Designing a nanobody against the bacterial UPF0235 protein GW756_03580

How can one binder suit a surface that mixes opposite charges with hydrophobic side chains? The site on the bacterial UPF0235 protein GW756_03580 poses this problem: a lysine-bearing helix lies beside strands and loops rich in acidic residues, with leucine and isoleucine among them. All structures and binding effects described here are inferred by computation, not observed.

Target sequence: MEFLASLKAQLKSKKDLKLKVKVTPSAPRSEIFDQLADGTLKVRLQAPPENGKANKALLKLLQKEFNAEAEIISGETSSKKQIRLDSREEP

Starting nanobody sequence: QVQLVETGGGLVQTGGSLRLSCKASGRTSILRAMGWFRQAPGKERDFVAKIRLRRGITTYADSVKGRFTISRDNASNMVYLLMNNLKPEDTAVYYCAASRVLGTRGVGAEYYDYWGQGTQVTVSS

Computed backbone of the complex, before any changes:
């Protein structure tokens, strides 16, 4: 997907990137599958929503996809979330 | 598989200081954050402080900000909690916790995959 390559290039250049995501939990598999016109990534997760399970699955998926640390900075209990990616390894 | 062991708890008078230590062992390379939670009798487990292991960025509960300091030594797989100006309301079992993800800015216990056995801190009047 070309939008993922573009985001990875931005992350490589800036080392820090904010993303908007819209999450659908309880899916057959975890994946980033689309991008909306405003840049929001559509993500489905093979994890239930309760007890932080979907959020942990989201963060693990993003860490693997972008080779970066991922943090939810807003929307913890919402399907629409803001994520910070940080690819720096040293202070 | 990661194991966490806390040390440094004890009895201290109001206004005193303690330093808690947490040693991580096992597959520690998968860890992204470590932190401290505390639980007083009859209460829920509360967040105290966390540190992002790679970046050293810290987060504190409002109730301990300015009195407690979390730090890390990645070479020894140690995380510390320096507790100054202790108050009776700080009395609790303190738990070290570690996470494979950063979680949220709100610091929920649900993001932590590994927990220590706890160490008692008692602050007398």
């Amino acid at each position: 997907m070309e939008f993922l390559a573009s985001l990875k290039a931005q992350l490589k250049s800036k080392k820090d990137l904010k993303l908007k995501v819209k999450v659908t939990p309880s899916a057959p598999r975890s994946e980033i599958f689309d991008q909306l016109a405003d840049g929001t990534l559509k993500v489905r997760l093979q994890a239930p929503p309760e007890n932080g399970k979907a959020n942990k699955a989201l963060l693990k998926l993003l860490q693997k996809e972008f080779n970066a640390e991922a943090e939810i900075i807003s929307g913890e209990t919402s399907s629409k979330k803001q994520i910070r990616l940080d690819s720096r390894e040293e202070p | 598989q990661v194991q966490l062991v806390e040390t440094g708890g004890g009895l201290v008078q109001t206004g005193g200081s303690l330093r808690l230590s947490c040693k991580a062992s096992g597959r520690t390379s998968i860890l992204r954050a470590m932190g401290w939670f505390r639980q007083a009798p009859g209460k829920e487990r509360d967040f105290v402080a966390k540190i992002r292991l790679r970046r050293g960025i810290t987060t504190y509960a409002d109730s301990v900000k300015g009195r407690f300091t979390i730090s890390r030594d990645n070479a020894s797989n140690m995380v510390y909690l320096l507790m100054n100006n202790l108050k009776p309301e700080d009395t609790a079992v303190y738990y070290c916790a570690a996470s494979r993800v950063l979680g949220t800015r709100g610091v929920g216990a649900e993001y932590y995959d590994y927990w220590g056995q706890g160490t008692q801190v008692t602050v007398s009047s």

Residues are numbered sequentially along each chain, not by an antibody scheme. Each variant is built from and compared with the working design, the best so far. CDR1, CDR2 and CDR3 are the nanobody's binding loops.

Q: In the binder's CDR3, Tyr111 hydrogen-bonds to target Asn55 and Glu76, and Asp113 forms a salt bridge with target Lys56. If Y111R and D113R were made, would you expect a stronger or weaker binder?

A: Much weaker, by prediction. The variant finds no reliable placement on the target. Two new positive charges near target Lys56 may be repelled, although neither substitution is tested alone.

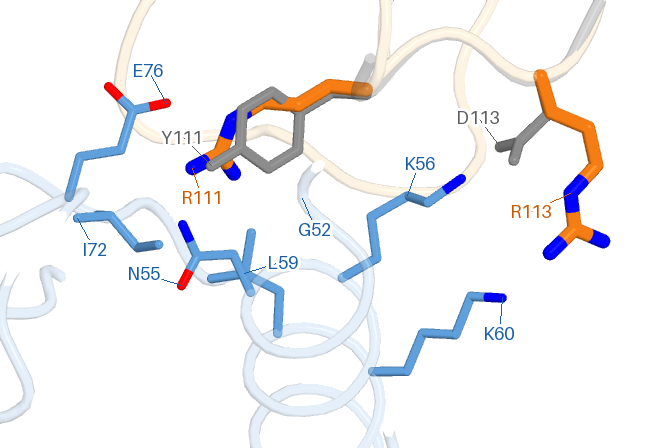
Y111R and D113R are laid onto the earlier pose near target Asn55, Lys56 and Glu76, with old side chains gray, new ones orange and target residues blue. The close-ups each come from a single predicted structure, whose polar contacts are dashed; the text counts only contacts that most of the models share.

Q: Binder Arg55, in CDR2, pairs with target Asp86 and lies against Arg88, while binder Thr104, in CDR3, touches target Ile72 and Glu76. Do R55I and T104R disrupt the modelled association?

A: Yes, predicted association is severely disrupted. Ile55 rests on target Arg88 and Glu89 without the salt bridge, and Arg104 keeps only the Glu76 contact. The lost charge pair or the added bulk in CDR3 could be responsible.

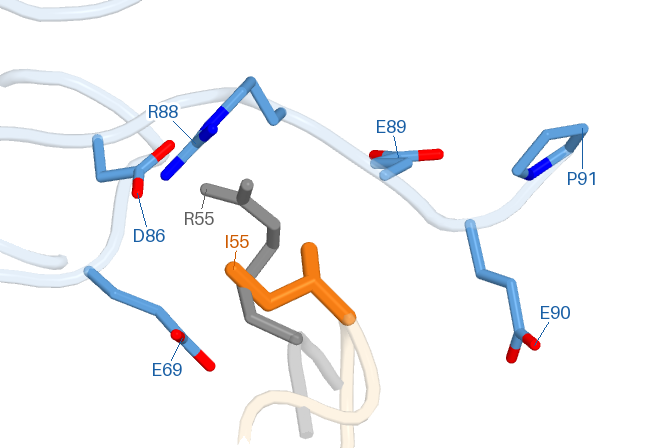
R55I is shown with target Asp86, Arg88 and Glu89.

Q: Binder Arg52, in CDR2, forms salt bridges with target Glu69 and Asp86, and binder Tyr111 hydrogen-bonds to target Asn55 and Glu76. Can you explain what R52K with Y111W does to predicted binding?

A: The pair impairs it. Lys52 turns to target Glu71. Trp111 touches target Asn55, Lys56, Leu59 and Ile72 but loses the tyrosine's hydrogen bonds. Broader packing may be poor compensation for the polar contacts given up.

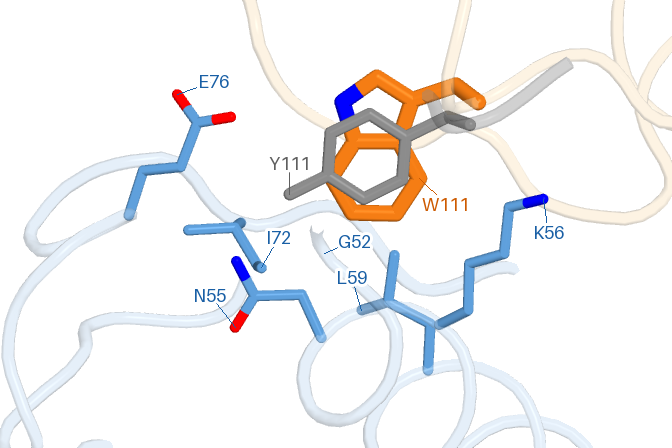
Y111W is shown with target Asn55, Lys56, Leu59, Ile72 and Glu76.

Q: In the binder's CDR3, Arg100 sits near the like charge of target Lys60, and Thr104 rests against target Ile72 and Glu76. Is the variant with R100E and T104G a weaker or stronger predicted partner?

A: Stronger, it appears from the model. Glu100 forms a salt bridge with target Lys60 and a backbone hydrogen bond to Gln63. Gly104 only grazes the target, while binder Gly106 gains a backbone hydrogen bond to target Glu76. Turning repulsion into attraction is a plausible cause, though glycine may also let the loop settle. Both substitutions enter the working design.

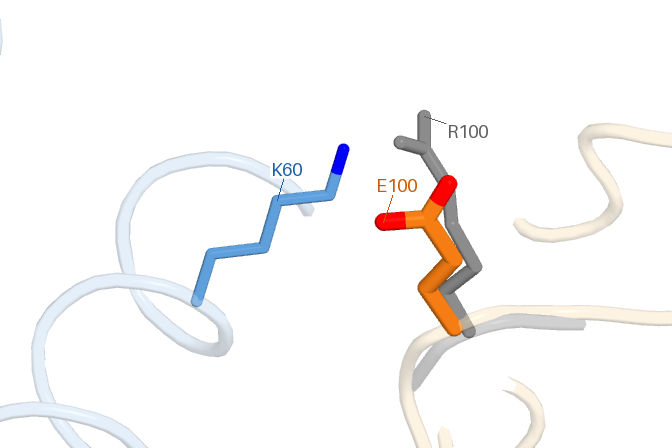
R100E is shown with target Lys60.

Q: In the binder's CDR3, Val101 lies against target Leu59 and Lys60, and Leu102 against target Glu69, Ala70 and Glu71. Could you tell me how computed binding shifts, if at all, with V101D and L102K?

A: It shifts sharply downward, and the model yields no trustworthy bound arrangement. The new charges look complementary to their neighbours, but these positions probably depend on nonpolar packing, which the carbon stretches of lysine and glutamate can also supply.

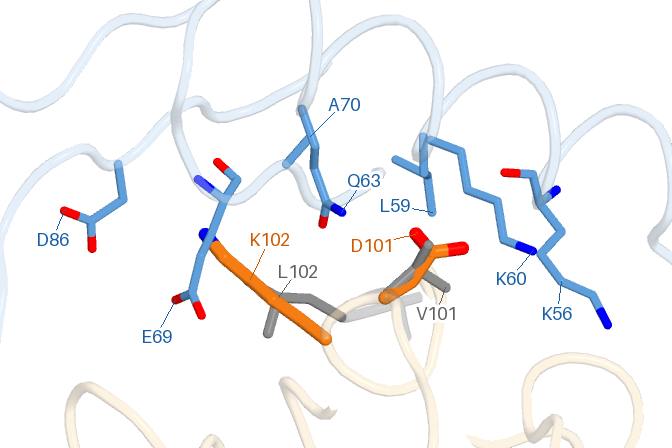
V101D and L102K are laid onto the earlier pose near target Leu59, Lys60, Glu69 and Ala70.

Q: In the binder's CDR2, Arg54 touches target Glu69 and bonds to the Glu90 backbone, while Arg55 pairs with target Asp86. I'm worried R54Y and R55E might wreck binding. Should I be?

A: Yes, binding is predicted to worsen greatly. No dependable complex emerges. Removing two positive charges and adding a negative one probably suits this largely acidic patch poorly.

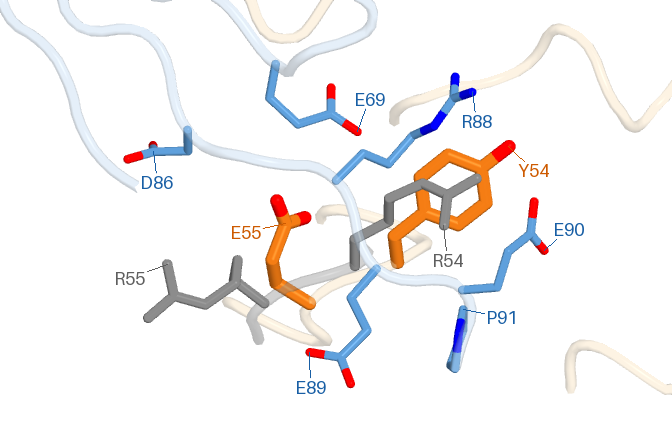
R54Y and R55E are shown with target Glu69, Asp86, Arg88 and Glu90.

Q: The backbone of binder Gly106, in CDR3, hydrogen-bonds to target Glu76. If G106Q were made, would you call the modelled result a stronger or weaker binder?

A: Weaker, in the prediction. Gln106 makes no lasting contact, and binder Gly103 and Arg105 lose their backbone hydrogen bonds with target Ile72. Binder Asp113 gains a salt bridge with target Lys60, but the long glutamine seems to unseat the loop from the strand.

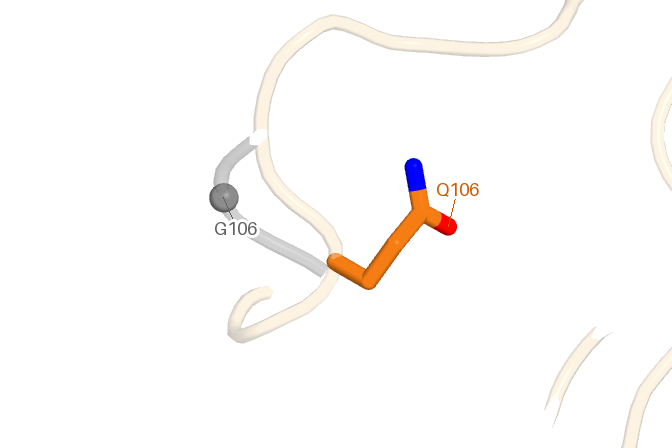
G106Q is shown with the old binder laid onto the new pose and no target residue near enough to draw.

Q: Binder Leu102 covers target Glu69 through Glu71. Binder Glu110, also in CDR3, touches target Asn51 and Gly52, bonds through its backbone to Lys56 and lies near Glu76. Do L102Q and E110Y disrupt the computed association?

A: Yes, it is predicted to suffer badly. Gln102 touches target Glu69 and bonds to the Ala70 backbone, while Tyr110 keeps the Gly52 and Lys56 contacts. The loop's backbone bonds to target Ile72 disappear, perhaps because leucine's packing helps hold them in place.

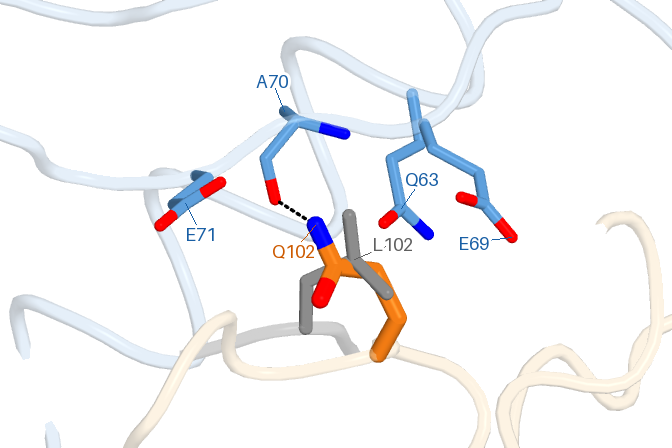
L102Q is shown with target Gln63, Glu69, Ala70 and Glu71.

Q: Binder Arg105, in CDR3, shares a backbone hydrogen bond with target Ile72 and leans on Ile73. What does R105P do to predicted binding?

A: It enhances it. Pro105 nestles against target Ile72, Ile73 and Glu76. Proline has no backbone NH and the hydrogen bond is gone, but the ring's packing and stiffness may more than repay that loss. R105P joins the working design.

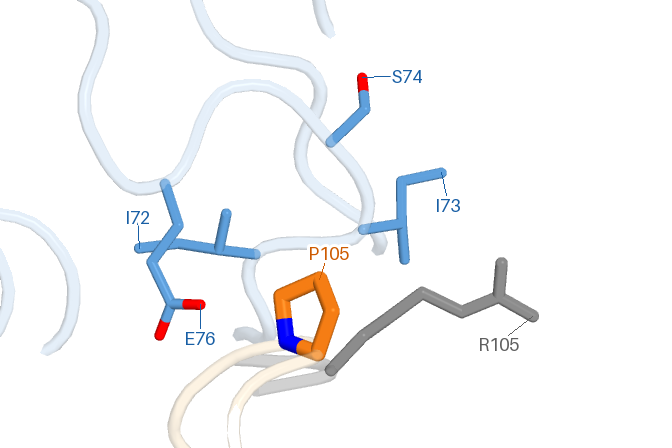
R105P is shown with target Ile72, Ile73, Ser74 and Glu76.

Q: Binder Arg52 pairs with target Glu69 and Asp86, and binder Asp113 with target Lys56. Is the variant with R52H and D113G a weaker or stronger partner in the model?

A: Apparently neither, as predicted binding is about the same. His52 only brushes target Glu71, Gly113 hardly reaches Lys56, and binder Arg54 gains contact with target Glu90. The lost salt bridges may be worth little, as is common where water competes. The working design stays as it is.

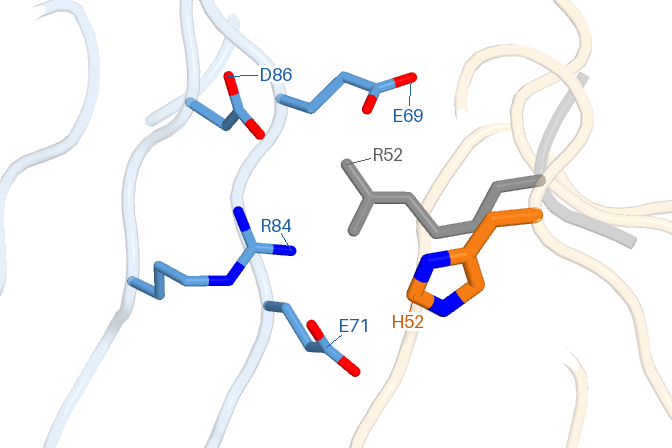
R52H is shown with target Glu69, Glu71, Arg84 and Asp86.

Q: Binder Leu102 spans target Glu69, Ala70 and Glu71, while binder Gly104 skims target Ile72 and Glu76. How does modelled binding shift, if at all, with L102Y and G104N?

A: It shifts far downward. Tyr102 keeps only the Glu71 contact. Asn104 hydrogen-bonds to target Glu76, but binder Gly106 loses its own bond there, and binder Arg32, in CDR1, leaves target Glu69. The larger side chains probably disturb the loop's fit.

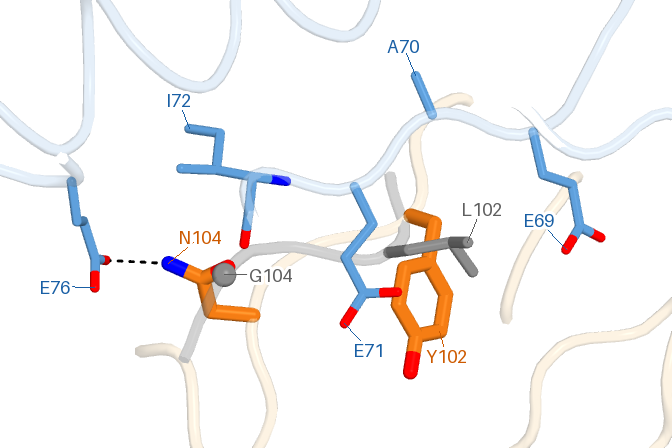
L102Y and G104N are shown with target Glu69 through Ile72 and Glu76.

Q: Binder Glu100 engages target Lys60 and Gln63, and binder Gly103 pairs backbone to backbone with target Ile72. Should I worry that E100D and G103Y might wreck binding?

A: Yes, a large loss is predicted. The shorter Asp100 keeps the salt bridge but not the Gln63 bond. Tyr103 meets target Lys56 and Leu59 and gives up the Ile72 bond, suggesting that a ring here pushes the loop off the strand.

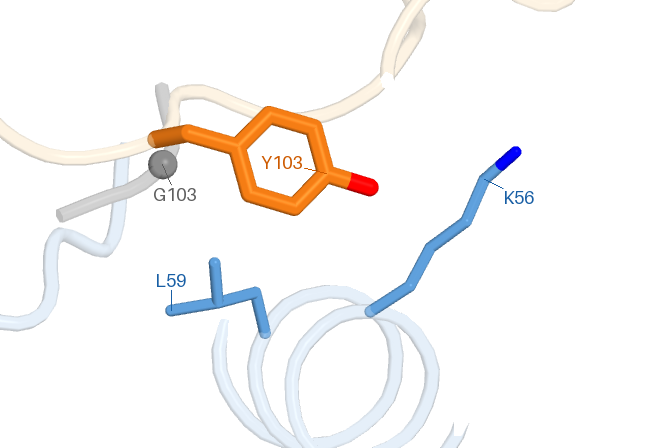
G103Y is shown with target Lys56 and Leu59.

Q: Binder Gly104 lightly touches target Ile72 and Glu76, and binder Asp113 pairs with target Lys56. If G104P and D113G were made, would you expect a stronger or weaker binder?

A: Much weaker, as computed. Pro104 presses on target Glu76, Gly113 scarcely meets Lys56, and binder Gly103 loses its bond to target Ile72. Since D113G is tolerated alongside R52H, proline's backbone restriction is the likelier cause.

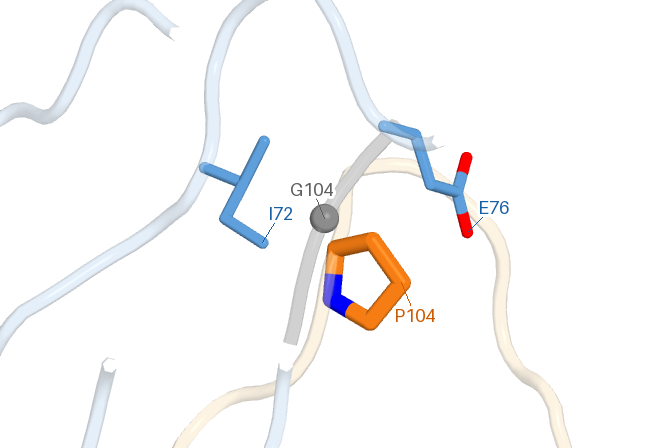
G104P is shown with target Ile72 and Glu76.

Q: Binder Glu100 forms a salt bridge with target Lys60, and binder Glu110 contacts target Gly52 and Lys56. Do E100W and E110D disrupt the predicted association?

A: Yes, modelled association weakens. Trp100 still contacts target Lys60 and Gln63 but cannot pair charges. Asp110 trades target Gly52 for Asn51 and keeps its backbone bond to Lys56. The lost salt bridge may outweigh a new one between binder Arg32 and target Glu69.

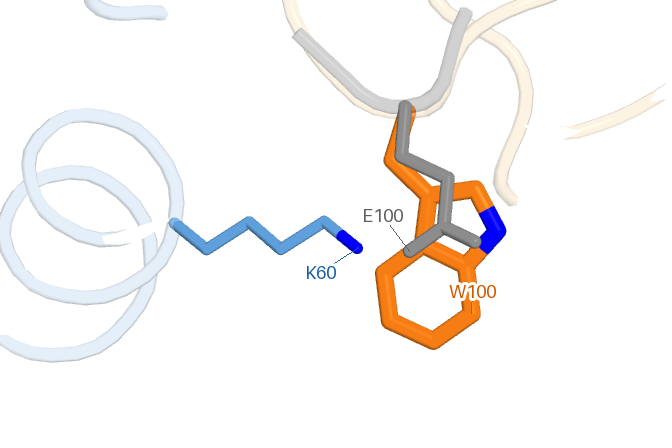
E100W is shown with target Lys60.

Q: Binder Arg55 pairs with target Asp86 while lying against the similarly charged Arg88. Can you explain what R55K does to computed binding?

A: It leaves it essentially unchanged. Lys55 keeps the Asp86 salt bridge and sheds both the packing and the repulsion with Arg88, which may cancel out. The substitution is not carried forward.

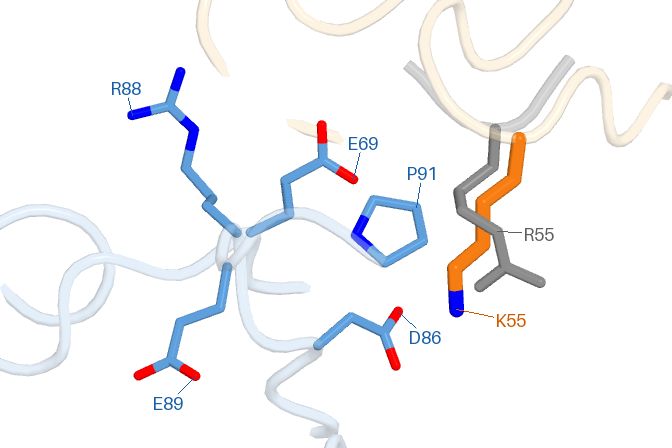
R55K is shown with target Glu69, Asp86 and Arg88.

Q: Binder Gly103 and Gly106 make backbone hydrogen bonds to target Ile72 and Glu76, respectively. Is the variant with G103L and G106Q a weaker or stronger predicted partner?

A: Far weaker, the model suggests. Both bonds vanish, leaving Leu103 in faint contact with target Lys56 and Gln106 with Glu76. G106Q is unfavorable alone, and bulk at position 103 probably adds to the harm.

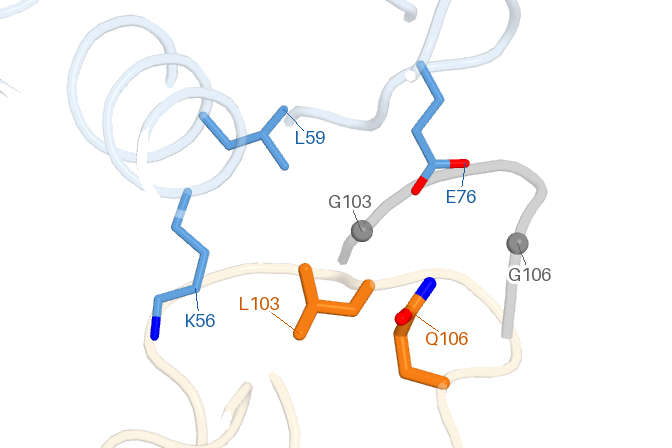
G103L and G106Q are shown with target Lys56, Leu59 and Glu76.

Q: Binder Ile57, in CDR2, has no persistent target contact, and binder Gly106 bonds through its backbone to target Glu76. I'm worried I57T and G106S might spoil binding. Should I be?

A: No, they are predicted to enhance it. Ser106 keeps the backbone bond and adds a side-chain hydrogen bond to Glu76. Binder Arg32 gains a salt bridge with target Glu69, while binder Pro105 leaves target Ile73. The small hydroxyl side chain is the likelier contributor, as Thr57 stays out of steady contact, but the two are not tested apart. Both enter the working design.

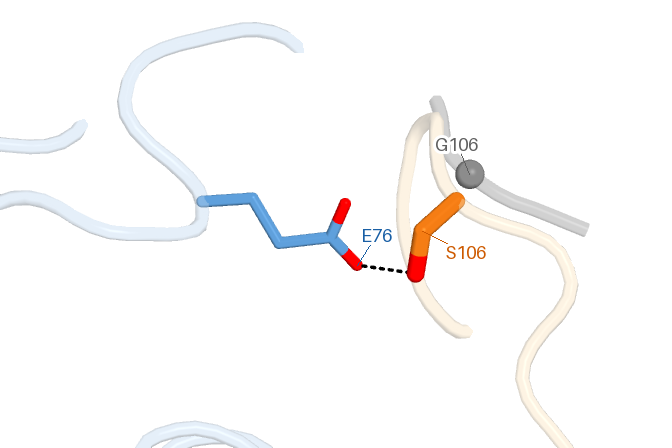
G106S is shown with target Glu76.

Q: Binder Glu100 pairs with target Lys60, and binder Leu102 lies along target Glu69 through Glu71. Could you tell me how predicted binding shifts, if at all, with E100I and L102T?

A: It drops steeply. Ile100 touches Lys60 without a salt bridge, and Thr102 exchanges the strand packing for a backbone bond to target Gln63. Binder Glu110 and Tyr111 also lose contacts with target Lys56, so the disturbance seems to spread along CDR3.

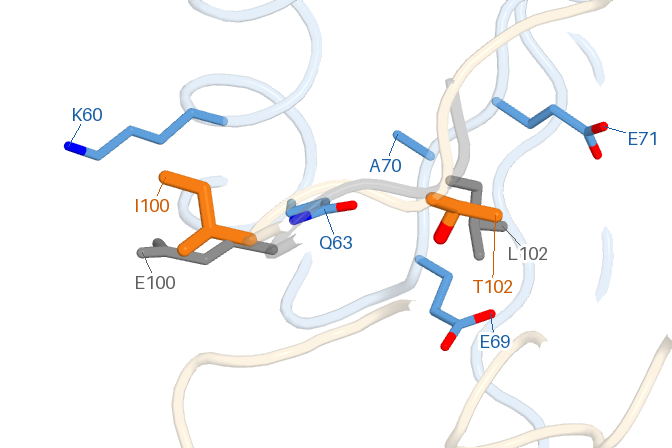
E100I and L102T are shown with target Lys60, Gln63 and Glu69 through Glu71.

The best design overall carries I57T, R100E, T104G, R105P and G106S. It is predicted to bind far better than the starting nanobody, and its interface is modelled with confidence.

Final sequence: QVQLVETGGGLVQTGGSLRLSCKASGRTSILRAMGWFRQAPGKERDFVAKIRLRRGTTTYADSVKGRFTISRDNASNMVYLLMNNLKPEDTAVYYCAASEVLGGPSVGAEYYDYWGQGTQVTVSS

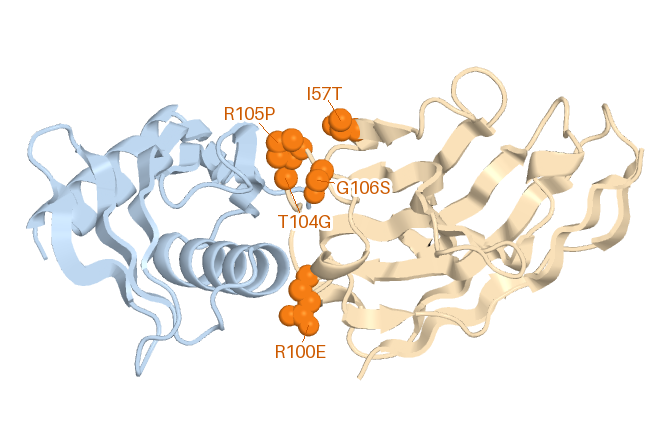
The whole final complex is shown with the target pale blue, the binder pale orange and the side chains that differ from the start as orange spheres.

The predictions favor a binder whose CDR3 fits closely along the target's strand and against its helix. Binder Gly103 supplies the backbone bond to target Ile72, beside nonpolar Val101 and Leu102. The favored loop continues with glycine at 104, proline at 105 and a small hydrogen-bond donor, serine, at 106 facing target Glu76. On the helix side, the predictions favor binder Glu100 opposite target Lys60, and binder Tyr111 linking target Asn55 and Glu76.

Outside CDR3, they favor positive side chains toward the acidic patch around target Glu69 and Asp86, served by binder Arg32, Arg52 and Arg54. There is some latitude: lysine does as well as arginine at binder position 55, and R52H with D113G is tolerated.

The predictions argue against bulk at binder positions 103 and 106, larger residues or proline at 104, polar, charged or aromatic replacements for Leu102, positive charges facing the helix lysines, and stripping the positive charge from positions 54 and 55. Most of these warnings come from paired substitutions, so they apply more surely to the combinations than to any single residue.